The target is a rhodanese-related sulfurtransferase from the Burkholderia cepacia complex.

Target sequence: MTDPLTALQRWYASRCNGVWEHAHGIEIANIDNPGWRVKIDGASDGKPLDLHVERDEMDWISIRATDTAFAGYGGPGNLPELLALAADWIKEA

Starting minibinder sequence: GEEEVNLEELSLEELEALAEVLEDVMDKYGLKEEHLEEAKAELRAEGRSEEDVRKAEAIFRRMARASPAEAHAILSELHNLRDRKRQ

Predicted structure:
Amino acid sequence: MTDPLTALQRWYASRCNGVWEHAHGIEIANIDNPGWRVKIDGASDGKPLDLHVERDEMDWISIRATDTAFAGYGGPGNLPELLALAADWIKEA
Amino acid sequence: GEEEVNLEELSLEELEALAEVLEDVMDKYGLKEEHLEEAKAELRAEGRSEEDVRKAEAIFRRMARASPAEAHAILSELHNLRDRKRQ
Repeated sequence: MTDPLTALQRWYASRCNGVWEHAHGIEIANIDNPGWRVKIDGASDGKPLDLHVERDEMDWISIRATDTAFAGYGGPGNLPELLALAADWIKEA
Repeated sequence: GEEEVNLEELSLEELEALAEVLEDVMDKYGLKEEHLEEAKAELRAEGRSEEDVRKAEAIFRRMARASPAEAHAILSELHNLRDRKRQ
């Protein structure tokens, strides 16, 4: 049972080959909503997901994922949840 | 302006421009309506047509009036519509 951050790190490291990482990888940043953005590019078999949940003005998740890319957004306290969903998505999902 | 844009009527070319542009603007300026002038100036500096700016403005205002989750759902719908028309 690997925590999400370690899983994401291992995935990124496993994809690096001197070429792939020039245009692909993982981005974690703040957004001015306020909140978090978690974006991943360069997967090959991700399971598409379109998930939008609002629990409160400051507690919400919005995810669009294709087989190759994950774009997740959430409120200020939603980073662990976003990382868990992203880690699930990269498990050959 | 105050024009409502019907997302399903946008062409593939419009969807390709607007989905990417609105995502970039939201990431740079957020969803606050007070930043709309800055967003429009950035679009013009990137060489976008006035029609693209007008449509982007209308969608941005719709997103800015919505909750954060709803605004990102609108952005997701733009991406989904674009991908559907590419096929």

Every structure and binding outcome here is a computed prediction, and none comes from a measurement.

## Variant 1: positions 27 and 68

How does the binder fare with histidine in place of Asp27, in helix 1, and valine in place of Pro68, in a loop?

Result: It ranks far lower than the starting design, which remains the current lead. Originally, Asp27 forms a salt bridge with target Arg37, and Pro68 rests against target Trp60. The variant cannot be placed reliably on the target, so its contacts are unknown, and neither mutation can be blamed alone.

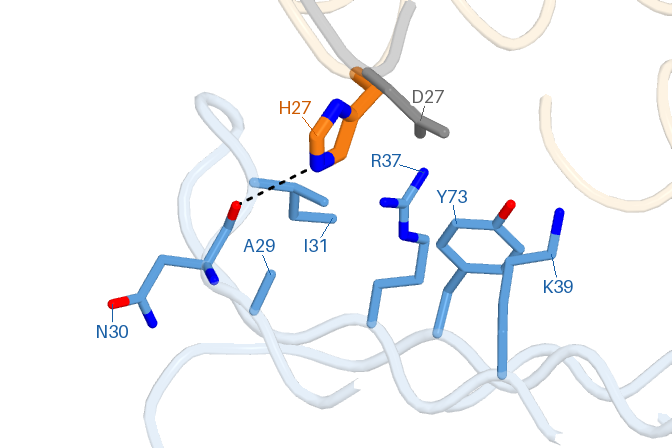
Histidine (orange) in place of binder Asp27 (gray), with target residues in blue, including Arg37, Lys39 and Tyr73. These views use one predicted model apiece and draw its polar contacts as dashes; the text goes by what most predictions agree on, which may be fewer bonds.

## Variant 2: position 69

What does arginine in place of Ala69 do in the binder's helix 4?

Result: The mutation is predicted to be deleterious and is dropped. Alanine sits against target Glu54 and Trp60. Arginine reaches target His52 and Val53 and adds a salt bridge to Glu54, but leaves Trp60. The new charge pair may not repay the lost aromatic contact.

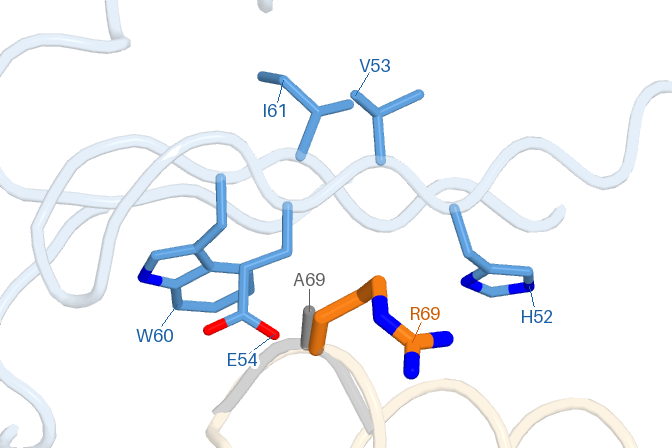
Arginine in place of binder Ala69, near target His52, Val53, Glu54 and Trp60.

## Variant 3: position 76

What happens with methionine in place of Ser76, further along helix 4?

Result: This variant ranks worse than the current lead. Serine hydrogen-bonds to target Asp50 and lies against target Arg64. Methionine has no hydroxyl to offer the aspartate, a plausible cost, though the modelled complex is too uncertain to confirm it.

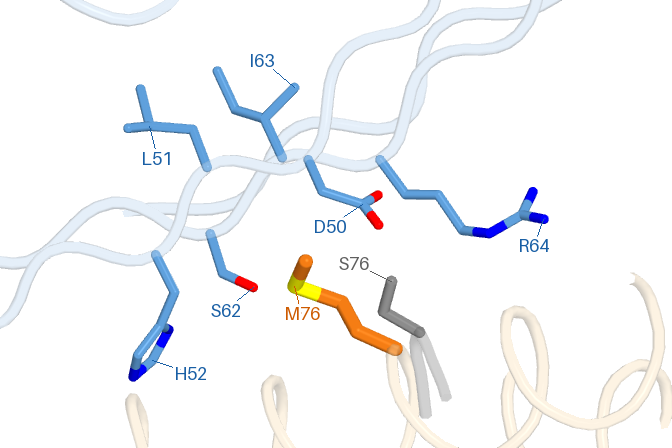
Methionine in place of binder Ser76, near target Asp50, His52 and Arg64.

## Variant 4: position 68

How does asparagine in place of the binder's loop residue Pro68 compare?

Result: It ranks higher and becomes the current lead. Asparagine keeps proline's contact with target Trp60 and adds hydrogen bonds to target Asn33 and the backbone of Glu57, while its own backbone bonds to target Glu54. Nearby, binder Ser67 trades its hydrogen bond with Glu54 for packing, and binder Ala69 shifts from target Trp60 to His52 and Val53. The gain probably reflects hydrogen bonds that proline cannot donate.

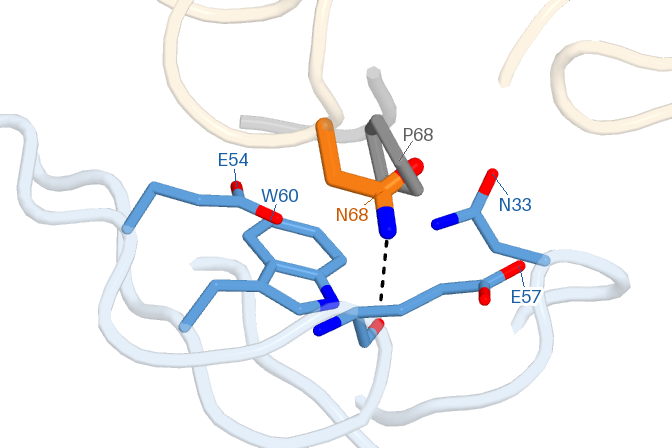
Asparagine in place of binder Pro68, with target Asn33, Glu54, Glu57 and Trp60.

## Variant 5: positions 67 and 72

What follows from histidine in place of Ser67, in the same loop, and phenylalanine in place of His72, in helix 4?

Result: The variant is superior by the score, and both mutations join the current lead. Phenylalanine retains the old histidine's contacts with target Trp60, Ser62 and Tyr73 and also reaches Ile31. Binder Ser67 rests on target Glu54, whereas His67 only grazes target Asn33 and Glu57. Binder Ala69 returns to target Trp60, and binder Asn68 loses its backbone bond to Glu54. A nonpolar ring may suit this largely hydrophobic patch, but the mutations' effects cannot be separated.

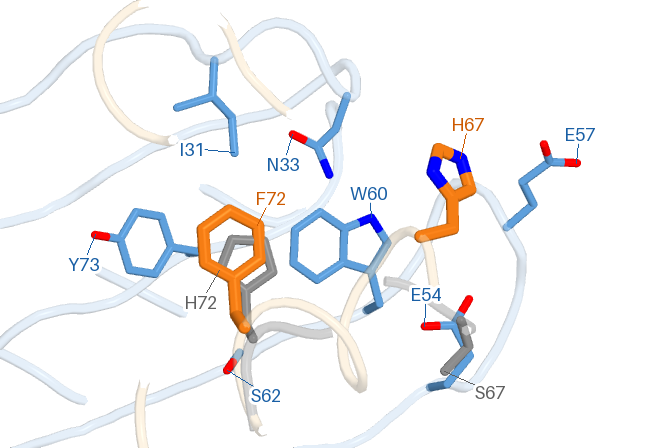
Histidine in place of binder Ser67 and phenylalanine in place of His72, near target Ile31, Glu54, Trp60 and Tyr73.

## Variant 6: position 69

What is the effect of methionine in place of Ala69 in helix 4?

Result: It is predicted to be neutral, so alanine stays. Methionine preserves the backbone hydrogen bond to target Glu54 and the packing against Glu54 and Trp60. It also reaches target His52 and Val53, while binder Phe72 loses touch with target Ser62. There seems to be room for a longer side chain, but little reward.

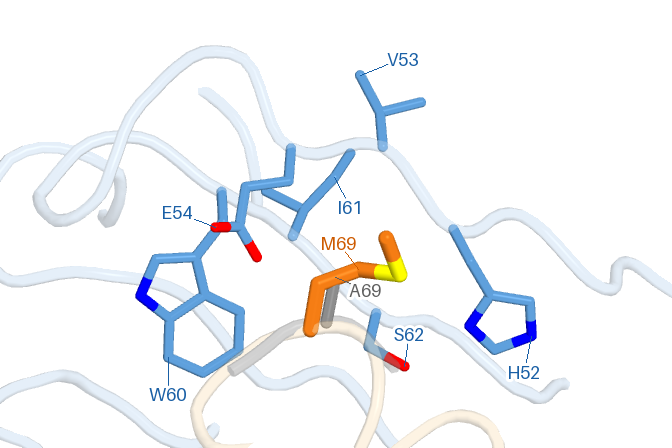
Methionine in place of binder Ala69, near target His52, Val53, Glu54 and Trp60.

## Variant 7: position 28

Where does the binder rank with arginine in place of Lys28 in helix 1?

Result: It ranks about level with the current lead, which is retained. Both side chains are positively charged, and neither makes lasting contact with the target.

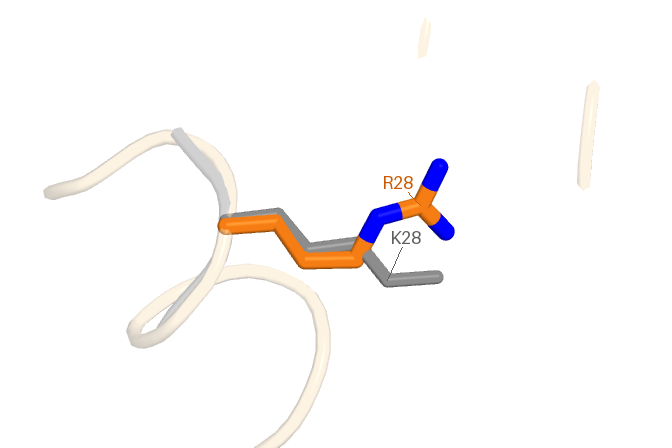
Arginine in place of binder Lys28, with no target residue close enough to draw.

## Variant 8: positions 32 and 83

What about tyrosine in place of Lys32, in a binder loop, with threonine in place of Asp83, in helix 4?

Result: This variant is predicted to bind worse and is set aside. Lysine only brushes target Asp32, while tyrosine packs against it and hydrogen-bonds to its backbone. Threonine, however, gives up aspartate's salt bridge with target Arg64 and finds no steady partner. That loss may outweigh the new contacts, though neither mutation is tested alone.

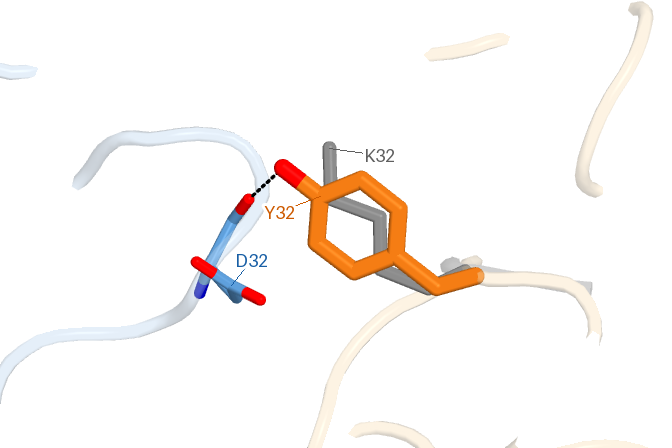
Tyrosine in place of binder Lys32, beside target Asp32.

## Variant 9: positions 26 and 80

How does the binder respond to phenylalanine in place of Met26, in helix 1, and tryptophan in place of Asn80, in helix 4?

Result: It is far inferior to the current lead by the score. Methionine skims target Ile31, and phenylalanine instead meets target Asn33. Tryptophan replaces asparagine's hydrogen bonds to target Asp50 and Arg64 with packing against Arg64, Ala65 and Thr66. Binder Asp83 also loses its salt bridge to Arg64. Disruption of this polar network is a likely cause, although position 26 may contribute.

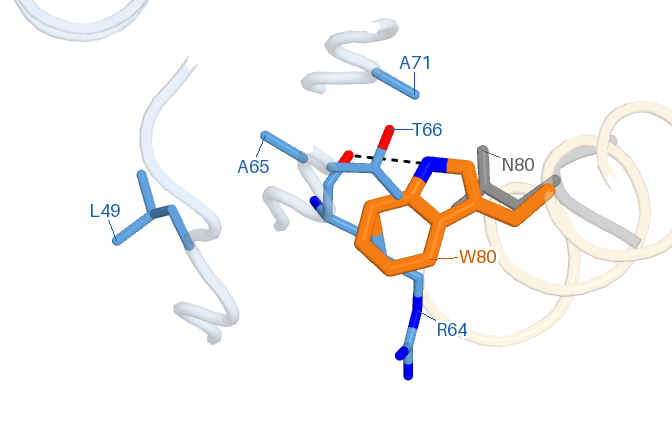
Tryptophan in place of binder Asn80, near target Arg64, Ala65 and Thr66, with the old binder overlaid on the new pose.

## Variant 10: position 6

What comes of aspartate in place of Asn6, in a loop near the binder's N-terminus?

Result: The ranking is essentially unchanged, and the mutation is not kept. Neither residue engages the target consistently, which probably explains why the added charge matters little.

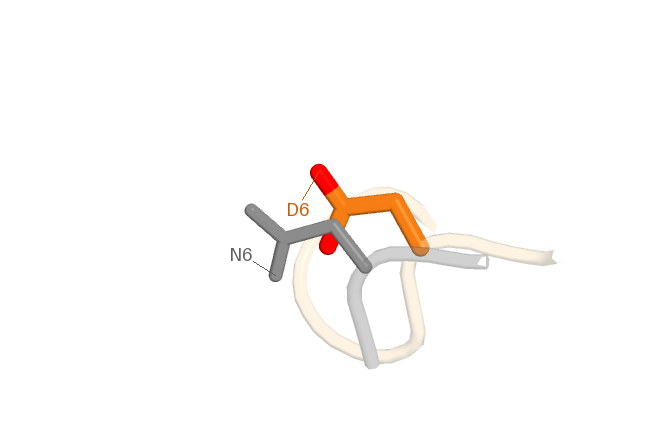
Aspartate in place of binder Asn6, with no target residue near enough to show.

## Variant 11: position 72

How does isoleucine in place of Phe72 fare in helix 4?

Result: The variant ranks about the same, and the current lead keeps phenylalanine. Isoleucine still touches target Trp60, Ser62 and Tyr73 but misses Ile31. Meanwhile, binder Met26 and Asp27 gain packing against target Tyr73, and binder His67 hydrogen-bonds to target Glu57. An aromatic ring appears dispensable here, perhaps because these adjustments compensate.

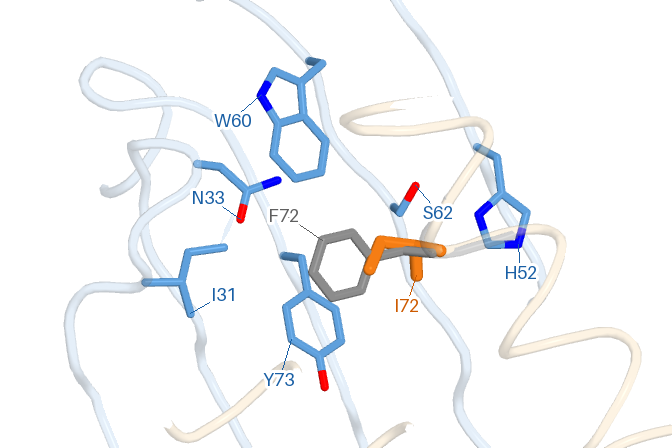
Isoleucine in place of binder Phe72, near target Ile31, Trp60, Ser62 and Tyr73.

## Variant 12: position 68

What does glutamate in place of the binder's loop residue Asn68 do?

Result: It is predicted to be strongly deleterious, so asparagine stays. Contact with target Trp60 survives, but the hydrogen bonds to target Asn33 and the Glu57 backbone vanish, and the new carboxylate sits near target Glu54. Lost bonds and charge repulsion likely outweigh the salt bridges gained from binder Asp27 to target Arg37 and from binder Lys32 to target Asp32.

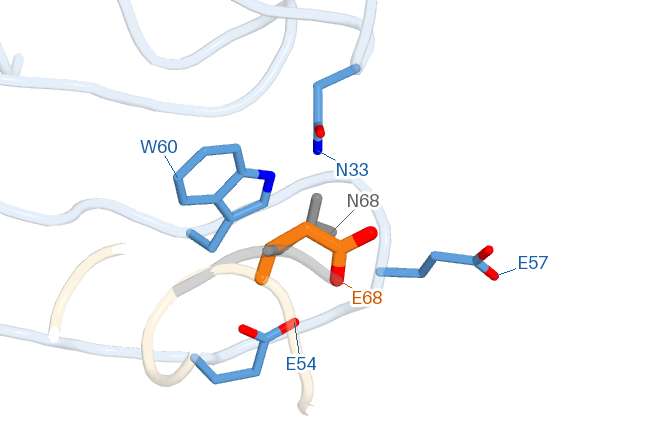
Glutamate in place of binder Asn68, with target Asn33, Glu54, Glu57 and Trp60.

## Variant 13: positions 76 and 83

What if helix 4 carries valine in place of Ser76 and phenylalanine in place of Asp83?

Result: The pair ranks far worse than the current lead. Serine's hydrogen bond to target Asp50 and aspartate's salt bridge to target Arg64 disappear. Valine lies against target Arg64, Ala71 and Tyr73, and phenylalanine against target Ala69. Binder Asp27 also switches its salt bridge from target Lys39 to Arg37, suggesting a shifted pose. Nonpolar packing seems a poor substitute for polar pairing here, though each mutation's share is unknown.

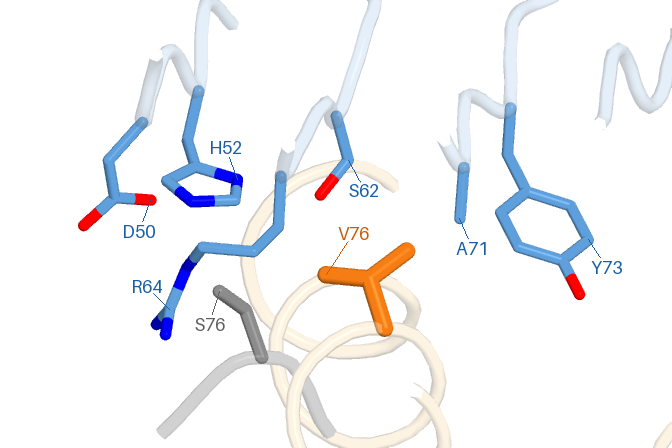
Valine in place of binder Ser76, near target Asp50, Arg64, Ala71 and Tyr73.

## Variant 14: positions 27 and 80

How do tryptophan in place of Asp27, in helix 1, and lysine in place of Asn80, in helix 4, perform together?

Result: The variant is predicted to bind far worse, and neither mutation is kept. Tryptophan leans on target Glu27, Arg37 and Lys39, but forfeits aspartate's salt bridge to Lys39 and its hydrogen bonds to target Arg37 and Tyr73. Lysine exchanges asparagine's hydrogen bonds with target Asp50 and Arg64 for a salt bridge to Asp50. Target Arg64 now pairs with binder Glu23 instead of Asp83, suggesting a rearrangement that either mutation could drive.

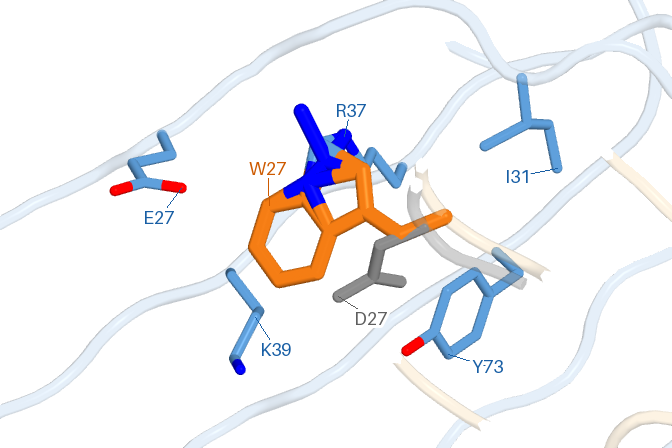
Tryptophan in place of binder Asp27, near target Glu27, Arg37, Lys39 and Tyr73.

## Variant 15: position 79

Where does aspartate in place of His79, in helix 4, leave the binder?

Result: It ranks far lower, so histidine stays. Both residues rest against target Arg64, and aspartate forms no salt bridge despite its complementary charge. The local contacts do not explain the drop. It may arise further away, where binder Asp27 loses its hold on target Arg37 and Lys39.

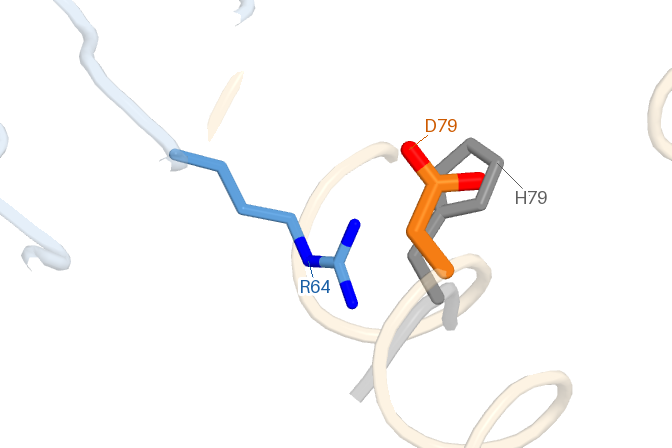
Aspartate in place of binder His79, beside target Arg64.

## Variant 16: position 31

What happens with threonine in place of Leu31, in a binder loop?

Result: The mutation is predicted to be beneficial and enters the current lead. Leucine hardly reaches target Asn33, whereas threonine hydrogen-bonds to it through both backbone and side chain. Target Asp32 gains a salt bridge with binder Lys32 and a hydrogen bond with binder His35, and binder His67 bonds to the backbone of target Asn33. A small polar residue apparently lets the binder settle against this target loop.

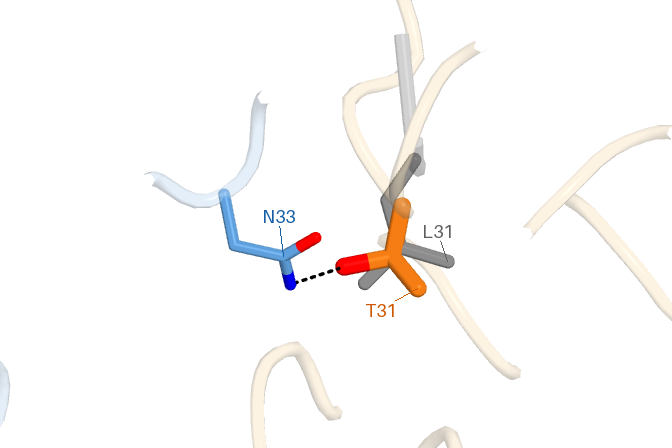
Threonine in place of binder Leu31, beside target Asn33.

## What the predictions favor

The best design overall is variant 16, which ranks far higher than the start and has a confidently predicted interface. It carries threonine in place of Leu31, histidine in place of Ser67, asparagine in place of Pro68 and phenylalanine in place of His72.

Final sequence: GEEEVNLEELSLEELEALAEVLEDVMDKYGTKEEHLEEAKAELRAEGRSEEDVRKAEAIFRRMARAHNAEAFAILSELHNLRDRKRQ

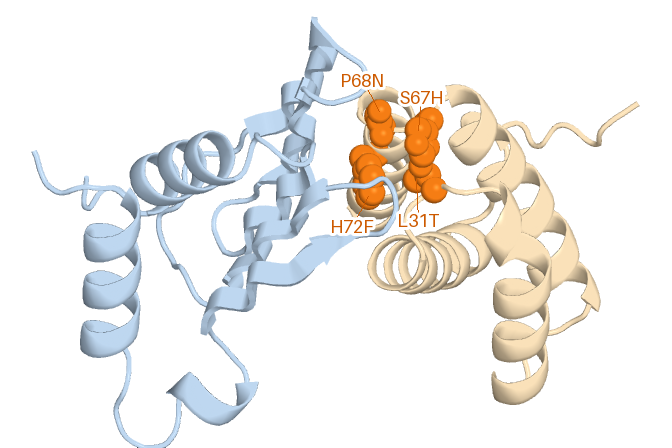
The final complex, with the target pale blue, the binder pale orange and the side chains that differ from the start as orange spheres.

On the target's strands, the predictions favor a hydrophobic side chain at binder position 72, either phenylalanine or isoleucine, against target Trp60 and Tyr73. At binder position 69, alanine suffices and methionine is tolerated, while arginine ranks lower.

Toward the target's loops, they favor compact, uncharged hydrogen-bonding residues. Binder Thr31 and Asn68 both engage target Asn33, and each improves the ranking as a single mutation. Glutamate at binder position 68, close to target Glu54, is strongly disfavored.

They also favor preserving the original polar contacts. Binder Glu23 and Asp27 supply acidic partners for target Lys39, with Asp27 also holding target Arg37. Binder Ser76, His79, Asn80 and Asp83 cover target Asp50 and Arg64. Every variant that alters binder position 27, 76, 79, 80 or 83 ranks lower, although only 76 and 79 are tested singly. The predictions thus argue against aspartate at position 79, and against trading these hydrogen bonds and salt bridges for bulky or nonpolar side chains, even ones that make new contacts.